A binder for this site on Rho GTPase-activating protein 21-A had to cover nonpolar side chains on a helix and nearby strands while accommodating the polar groups among them. Burying hydrocarbon is generally favorable, but stripping water from a polar group is costly unless a new partner takes its place. All effects on binding reported here were estimated from computed structures, and none was tested experimentally.

Target sequence: MDTIFVKQVKEGGPAHGAGLCTGDRIVKVNGESIIGKTYSQVIALIQNSDASLELCVMPKDEDILQLVSIRQ

Starting nanobody (VHH): QVQLQESGGGLVQPGGSLRLSCAASGFTSSTLAMSWVRQAPGEGREWVSSIIIILGLEYYADSVKGRFTIARDNVKNTLYLLMDSLKSDDTAVYYCARKDFGISGPSWGQGTQVTVSS

Backbone model:
Amino acid sequence: MDTIFVKQVKEGGPAHGAGLCTGDRIVKVNGESIIGKTYSQVIALIQNSDASLELCVMPKDEDILQLVSIRQ
Amino acid sequence: QVQLQESGGGLVQPGGSLRLSCAASGFTSSTLAMSWVRQAPGEGREWVSSIIIILGLEYYADSVKGRFTIARDNVKNTLYLLMDSLKSDDTAVYYCARKDFGISGPSWGQGTQVTVSS
Repeated sequence: MDTIFVKQVKEGGPAHGAGLCTGDRIVKVNGESIIGKTYSQVIALIQNSDASLELCVMPKDEDILQLVSIRQ
Repeated sequence: QVQLQESGGGLVQPGGSLRLSCAASGFTSSTLAMSWVRQAPGEGREWVSSIIIILGLEYYADSVKGRFTIARDNVKNTLYLLMDSLKSDDTAVYYCARKDFGISGPSWGQGTQVTVSS
């Protein structure tokens, strides 16, 4: 698996409010690197979230990592 | 509280099509993901398709890729499963499941019966 990008962020939704943008590249899910994981394994990691989903992302056209926490 | 109600099931010939719906009532602002899961008679539950609502990521079981499409109508807050090229192996009760932040385990609907028979 090469890369996984955020495909859609609803304006005004919890992901948008947490600073996530469409096109951000996912690097970690809930503290766990996605390197060497299949798409299905990454989807499973996301779905196993509880109170919050933490993403480490590289924003589109930027070479910096950002931690984004999406919660109720 | 959130309640899920599936509909759109029925009897269809092989090669036919059906559109399943899953309507949510109650508040829904905290949704992480929604899924379709099916259970054939005498079998365990089999995952069919998921959408990570907050990220827009879709994923399908190999057995349904190219034939089924998961979709959501954001205006109506309704999840769909569009089923094409149905086969007898698709016969099952289809359940909608919803994962919300901070809620242990998914919420399940009552299920809708799909029967594919000549």

Residues were numbered sequentially along each chain, not by an antibody scheme. The nanobody initially met the target with all three binding loops, CDR1 to CDR3. Each variant was made from, and compared with, the best design so far, called the working design.

## Variant 1: S30K

With S30K, predicted affinity for the target decreased. Serine and lysine at this CDR1 position both lay against target Q72. Elsewhere, target Q47 lost its packing with binder L32 and I52, and its hydrogen bond passed from binder S50 to S35. Binder W47 gained contact with target Y39 and S40. The cost may have come from this wider rearrangement.

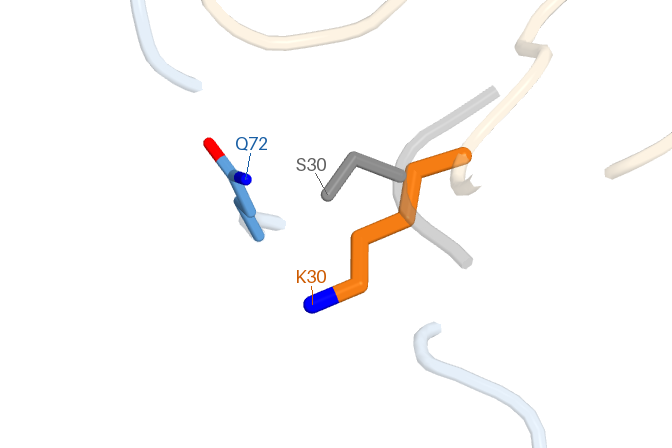
S30K beside target Q72, with the old side chain in gray, the new one in orange and the target in blue. The close-ups each come from a single predicted structure, whose polar contacts are dashed; the text follows the consensus of the predictions, so the two can differ.

## Variant 2: I52Y

The computed verdict on I52Y was a large loss. In CDR2, isoleucine had rested on I43, I46 and Q47 of the target helix, whereas the variant could not be placed reliably. The bulky phenol ring probably did not fit that space.

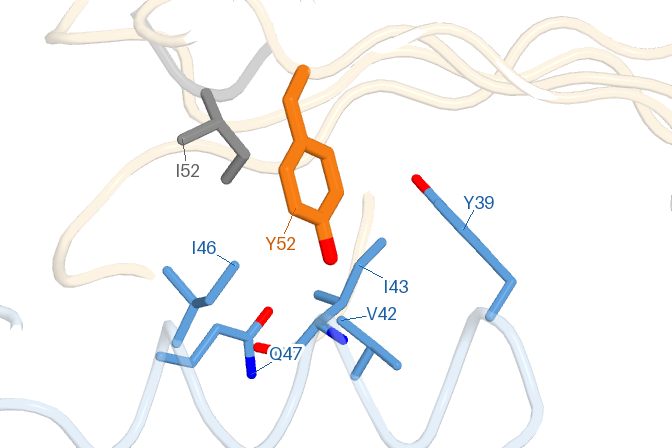
I52Y with target Y39, V42, I43, I46 and Q47.

## Variant 3: L32E

The L32E variant's modeled engagement with the target faded sharply. The CDR1 leucine had packed against target I46 and Q47, and glutamate left no dependable binding pose. Burying a carboxylate beside target I46 was probably too costly.

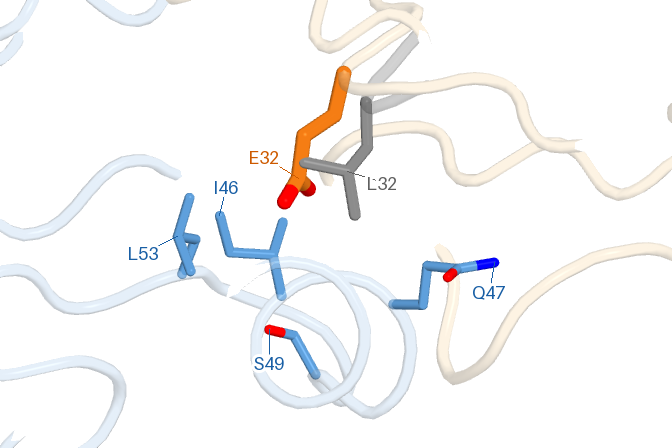
L32E with target I46, Q47, S49 and L53.

## Variant 4: D100N

D100N was predicted to be a neutral change and was not kept. Neither side chain at this CDR3 position touched the target consistently, which may explain why removing the charge mattered little.

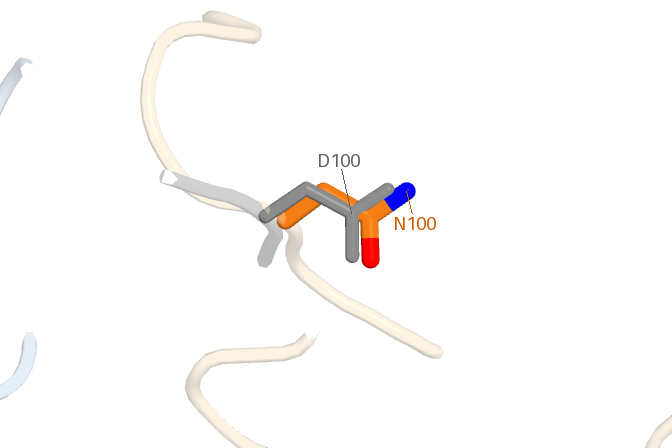
D100N, with no target residue near enough to draw.

## Variant 5: K99Y

The K99Y variant seemed, in the model, to bind far less strongly than the working design. The CDR3 lysine had only grazed target Q47 and S49, yet tyrosine left the binder's placement uncertain. Lysine's charge or flexibility may have mattered, but such light contacts did not explain the size of the loss.

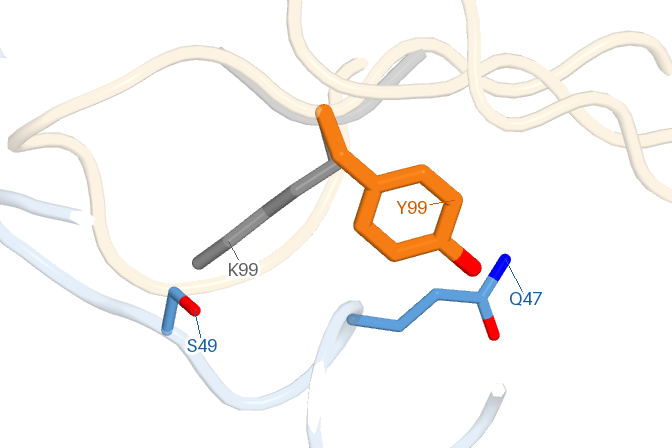
K99Y overlaid on the working design's pose, with target Q47 and S49.

## Variant 6: I52S

The predicted interface of I52S was far worse than that of the working design. Serine removed most of the hydrocarbon that had covered target I43, I46 and Q47, and no reliable pose emerged. Together with I52Y, this suggested a need for a medium-sized aliphatic side chain.

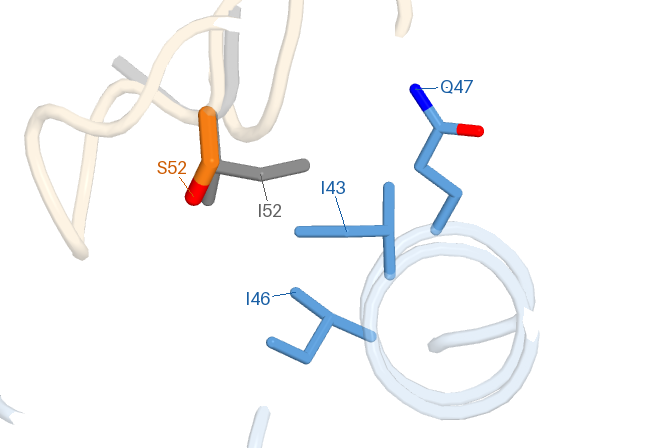
I52S overlaid on the working design's pose, with target I43, I46 and Q47.

## Variant 7: I103S

With I103S, expected affinity stayed about level, and the working design was retained. Both residues merely brushed target D50, so this CDR3 isoleucine had probably buried little surface against the target.

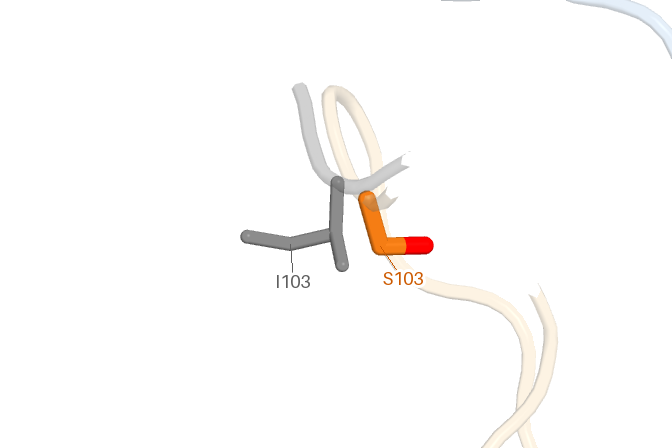
I103S, with no target residue within drawing range.

## Variant 8: G56E

G56E was assessed as a loss in predicted binding. The CDR2 glycine had lightly touched target K7 and Q8, and glutamate packed against Q8. Binder W47, S50 and Y59 gained contacts with target S40, I43 and I4, respectively, but target Q47 lost its contacts with binder L32, S50 and I52. Making room for a side chain may have disturbed how the loop sat.

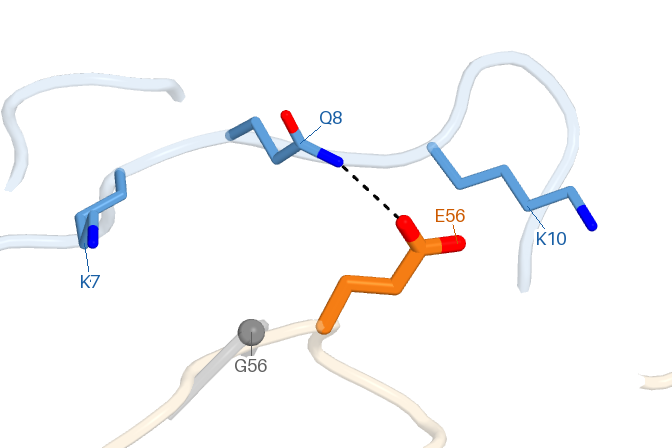
G56E with target K7, Q8 and K10.

## Variant 9: M34E

The M34E variant's predicted engagement intensified greatly, and it became the working design. The CDR1 methionine had made no steady target contact, and glutamate only just reached target Q47, but the pose shifted. Binder L32 exchanged target Q47 for the nonpolar L53, and binder S30 replaced its packing on target Q72 with a backbone hydrogen bond. The hydrogen bond to target Q47 moved from binder S50 to S35.

The benefit was therefore probably indirect, arising from the new seating. The change of hydrogen-bond partner was unlikely to explain it alone, since that had also occurred with S30K.

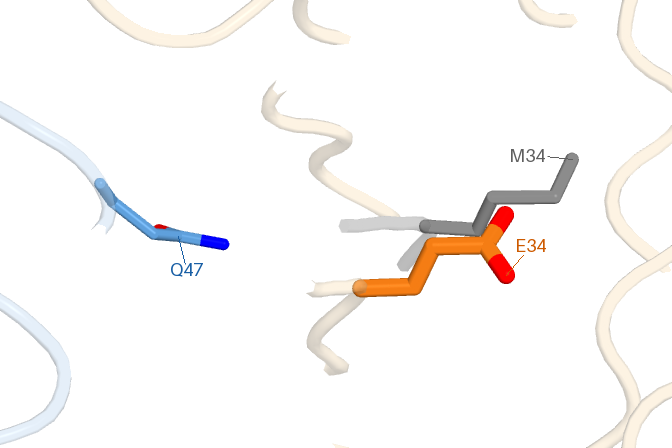
M34E with target Q47.

## Variant 10: G105T

G105T yielded a much worse predicted binder. The CDR3 glycine had formed a main-chain hydrogen bond with the backbone of target S49, whereas threonine held no steady contact. Binder K99 also lost its packing on target S49, binder L55 its packing on target I26, and binder S30 its backbone bond to target Q72. New contacts with target P14, A15 and I43 did not compensate. Branched threonine may have disfavored a backbone conformation open to glycine.

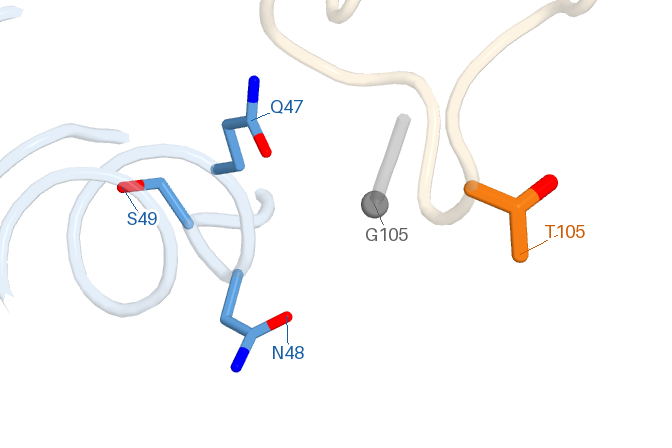
G105T with target Q47, N48 and S49.

## Variant 11: A33S

The modeled A33S variant appeared to bind less strongly than the working design. Both CDR1 residues skimmed target I46 and Q47. A hydrogen bond to target Q72 passed from binder S30 to S29, and binder I54 gained packing on target A15 and I70. These changes did not explain the decline, although a hydroxyl near target I46 may have been unfavorable.

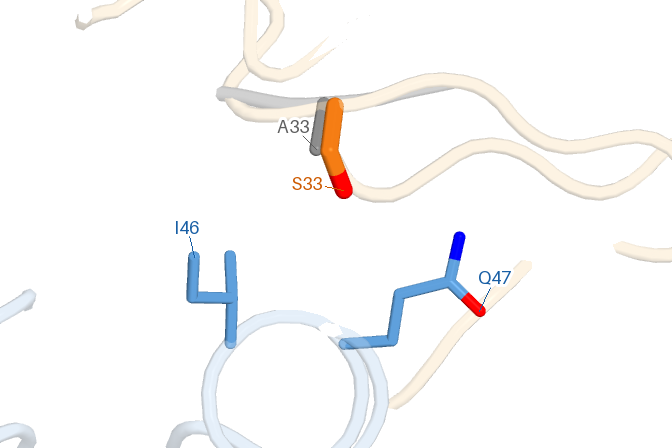
A33S with target I46 and Q47.

## Variant 12: F101L

The computed interface of F101L was better than that of the working design, and the edit was carried forward with M34E. In CDR3, leucine kept phenylalanine's contacts with target P14, I70, R71 and Q72. Binder I54 gained packing on target A15 and I70, while binder S30 lost its hydrogen bonds to target Q72. The smaller, still nonpolar side chain may have fitted this patch more comfortably.

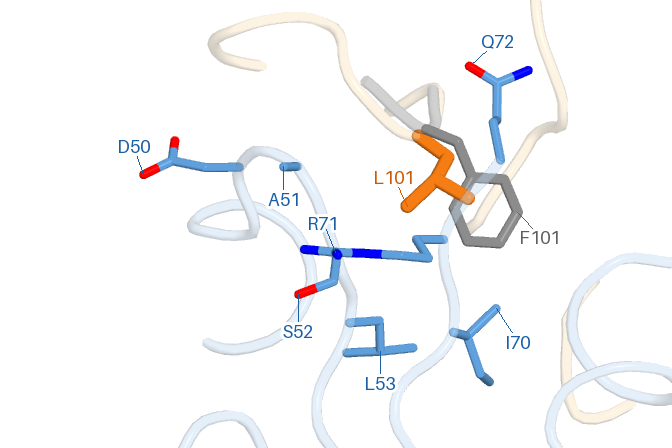
F101L with target residues including L53, I70, R71 and Q72.

## Variant 13: I54L

With I54L, predicted affinity fell steeply. Both isomers at this CDR2 position lay against target A15 and I70, and binder S30 regained a hydrogen bond to target Q72, so the contacts did not account for the loss. Isoleucine's branching next to the backbone may have supported the local fit or loop shape.

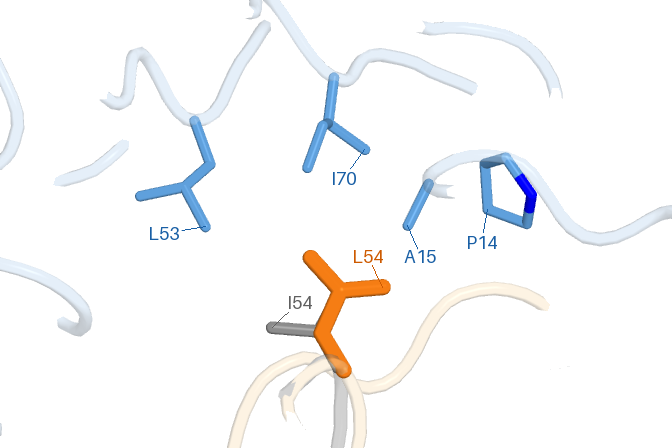
I54L with target P14, A15, L53 and I70.

## Variant 14: L55E

The verdict on L55E was a large predicted loss. The CDR2 leucine had rested on target I26 while its backbone hydrogen-bonded to that of target K7 and Q8. With glutamate, no trustworthy pose was found. A charge in this nonpolar spot probably cost enough to undermine the backbone pairing too.

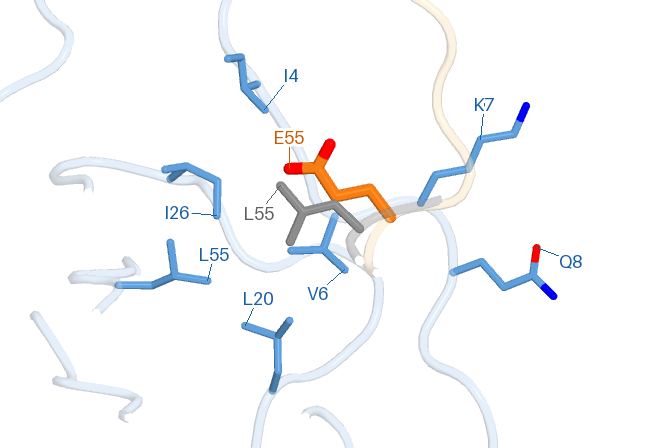
Binder edit L55E overlaid on the working design's pose, with target I4, V6, K7, Q8, L20, I26 and L55.

## Variant 15: Y59F

Y59F was expected to make a worse binder. The CDR2 ring stayed against target Y39 and additionally reached target I4, so packing did not explain the result. The tyrosine hydroxyl may have suited a partly solvated position, although no hydrogen bond from it to the target was seen.

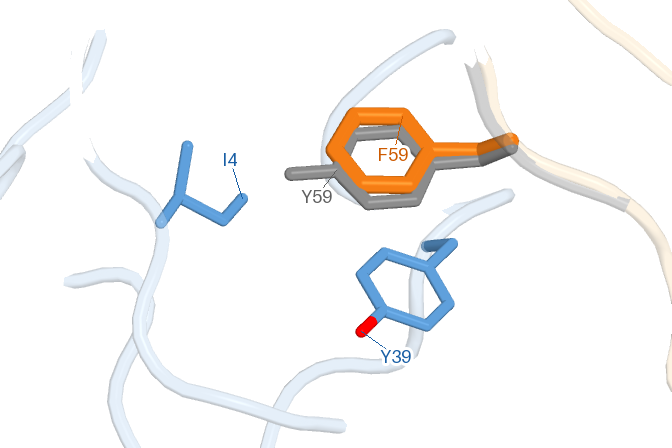
Y59F with target I4 and Y39.

## Variant 16: S50F

By prediction, the S50F variant bound far less strongly than the working design. The CDR2 serine had sat against target I43. Phenylalanine reached both I43 and Y39 of the target, but binder framework residue W47 lost contact with target S40. The ring probably crowded the helix where a small residue had allowed a close approach.

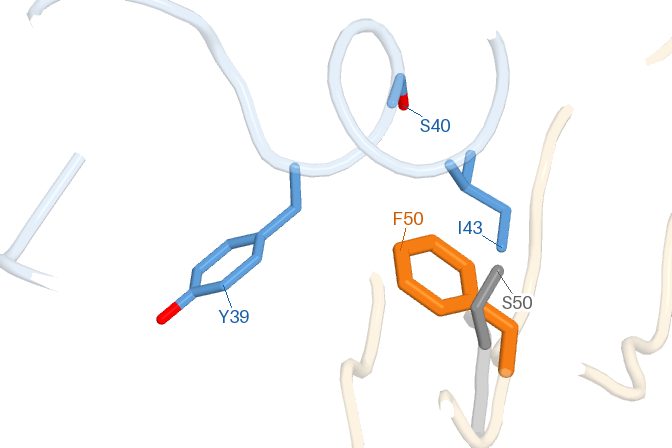
S50F with target Y39, S40 and I43.

## The resulting design

The best design overall was M34E/F101L, predicted to bind far better than the starting nanobody and with a confidently modeled interface.

Final sequence: QVQLQESGGGLVQPGGSLRLSCAASGFTSSTLAESWVRQAPGEGREWVSSIIIILGLEYYADSVKGRFTIARDNVKNTLYLLMDSLKSDDTAVYYCARKDLGISGPSWGQGTQVTVSS

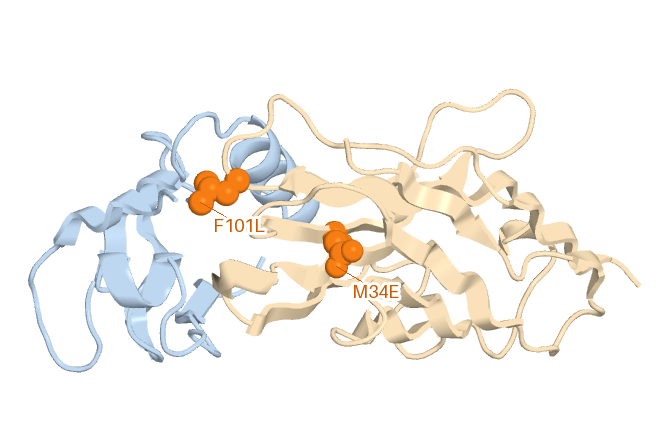
The whole final complex, with the target in pale blue, the binder in pale orange and the M34E/F101L side chains as orange spheres.

## What the target favored

The predictions favored aliphatic side chains of closely matched shape at the core of the interface. Binder L32 and I52 together covered target I43, I46 and L53, while binder I54 and L101 shared target I70. Isoleucine was preferred to leucine at 54, and leucine to phenylalanine at 101. Binder L55 combined packing on target I26 with backbone pairing to target K7 and Q8.

Around this core, the models placed binder W47 and Y59 against target Y39, with tyrosine preferred to phenylalanine at 59. They favored lysine at binder position 99, which in the final design hydrogen-bonded to the backbone of target S49, and glutamate at 34, apparently for its effect on the pose.

The predictions argued against negative charge at binder positions 32 and 55, a much larger or smaller polar residue at 52, and an aromatic ring at 50 or 99. They also favored leaving binder S30, A33, G56 and G105 small, although only one replacement was tried at each. The edits at binder positions 100 and 103, which had little or no target contact, were tolerated but brought no predicted benefit.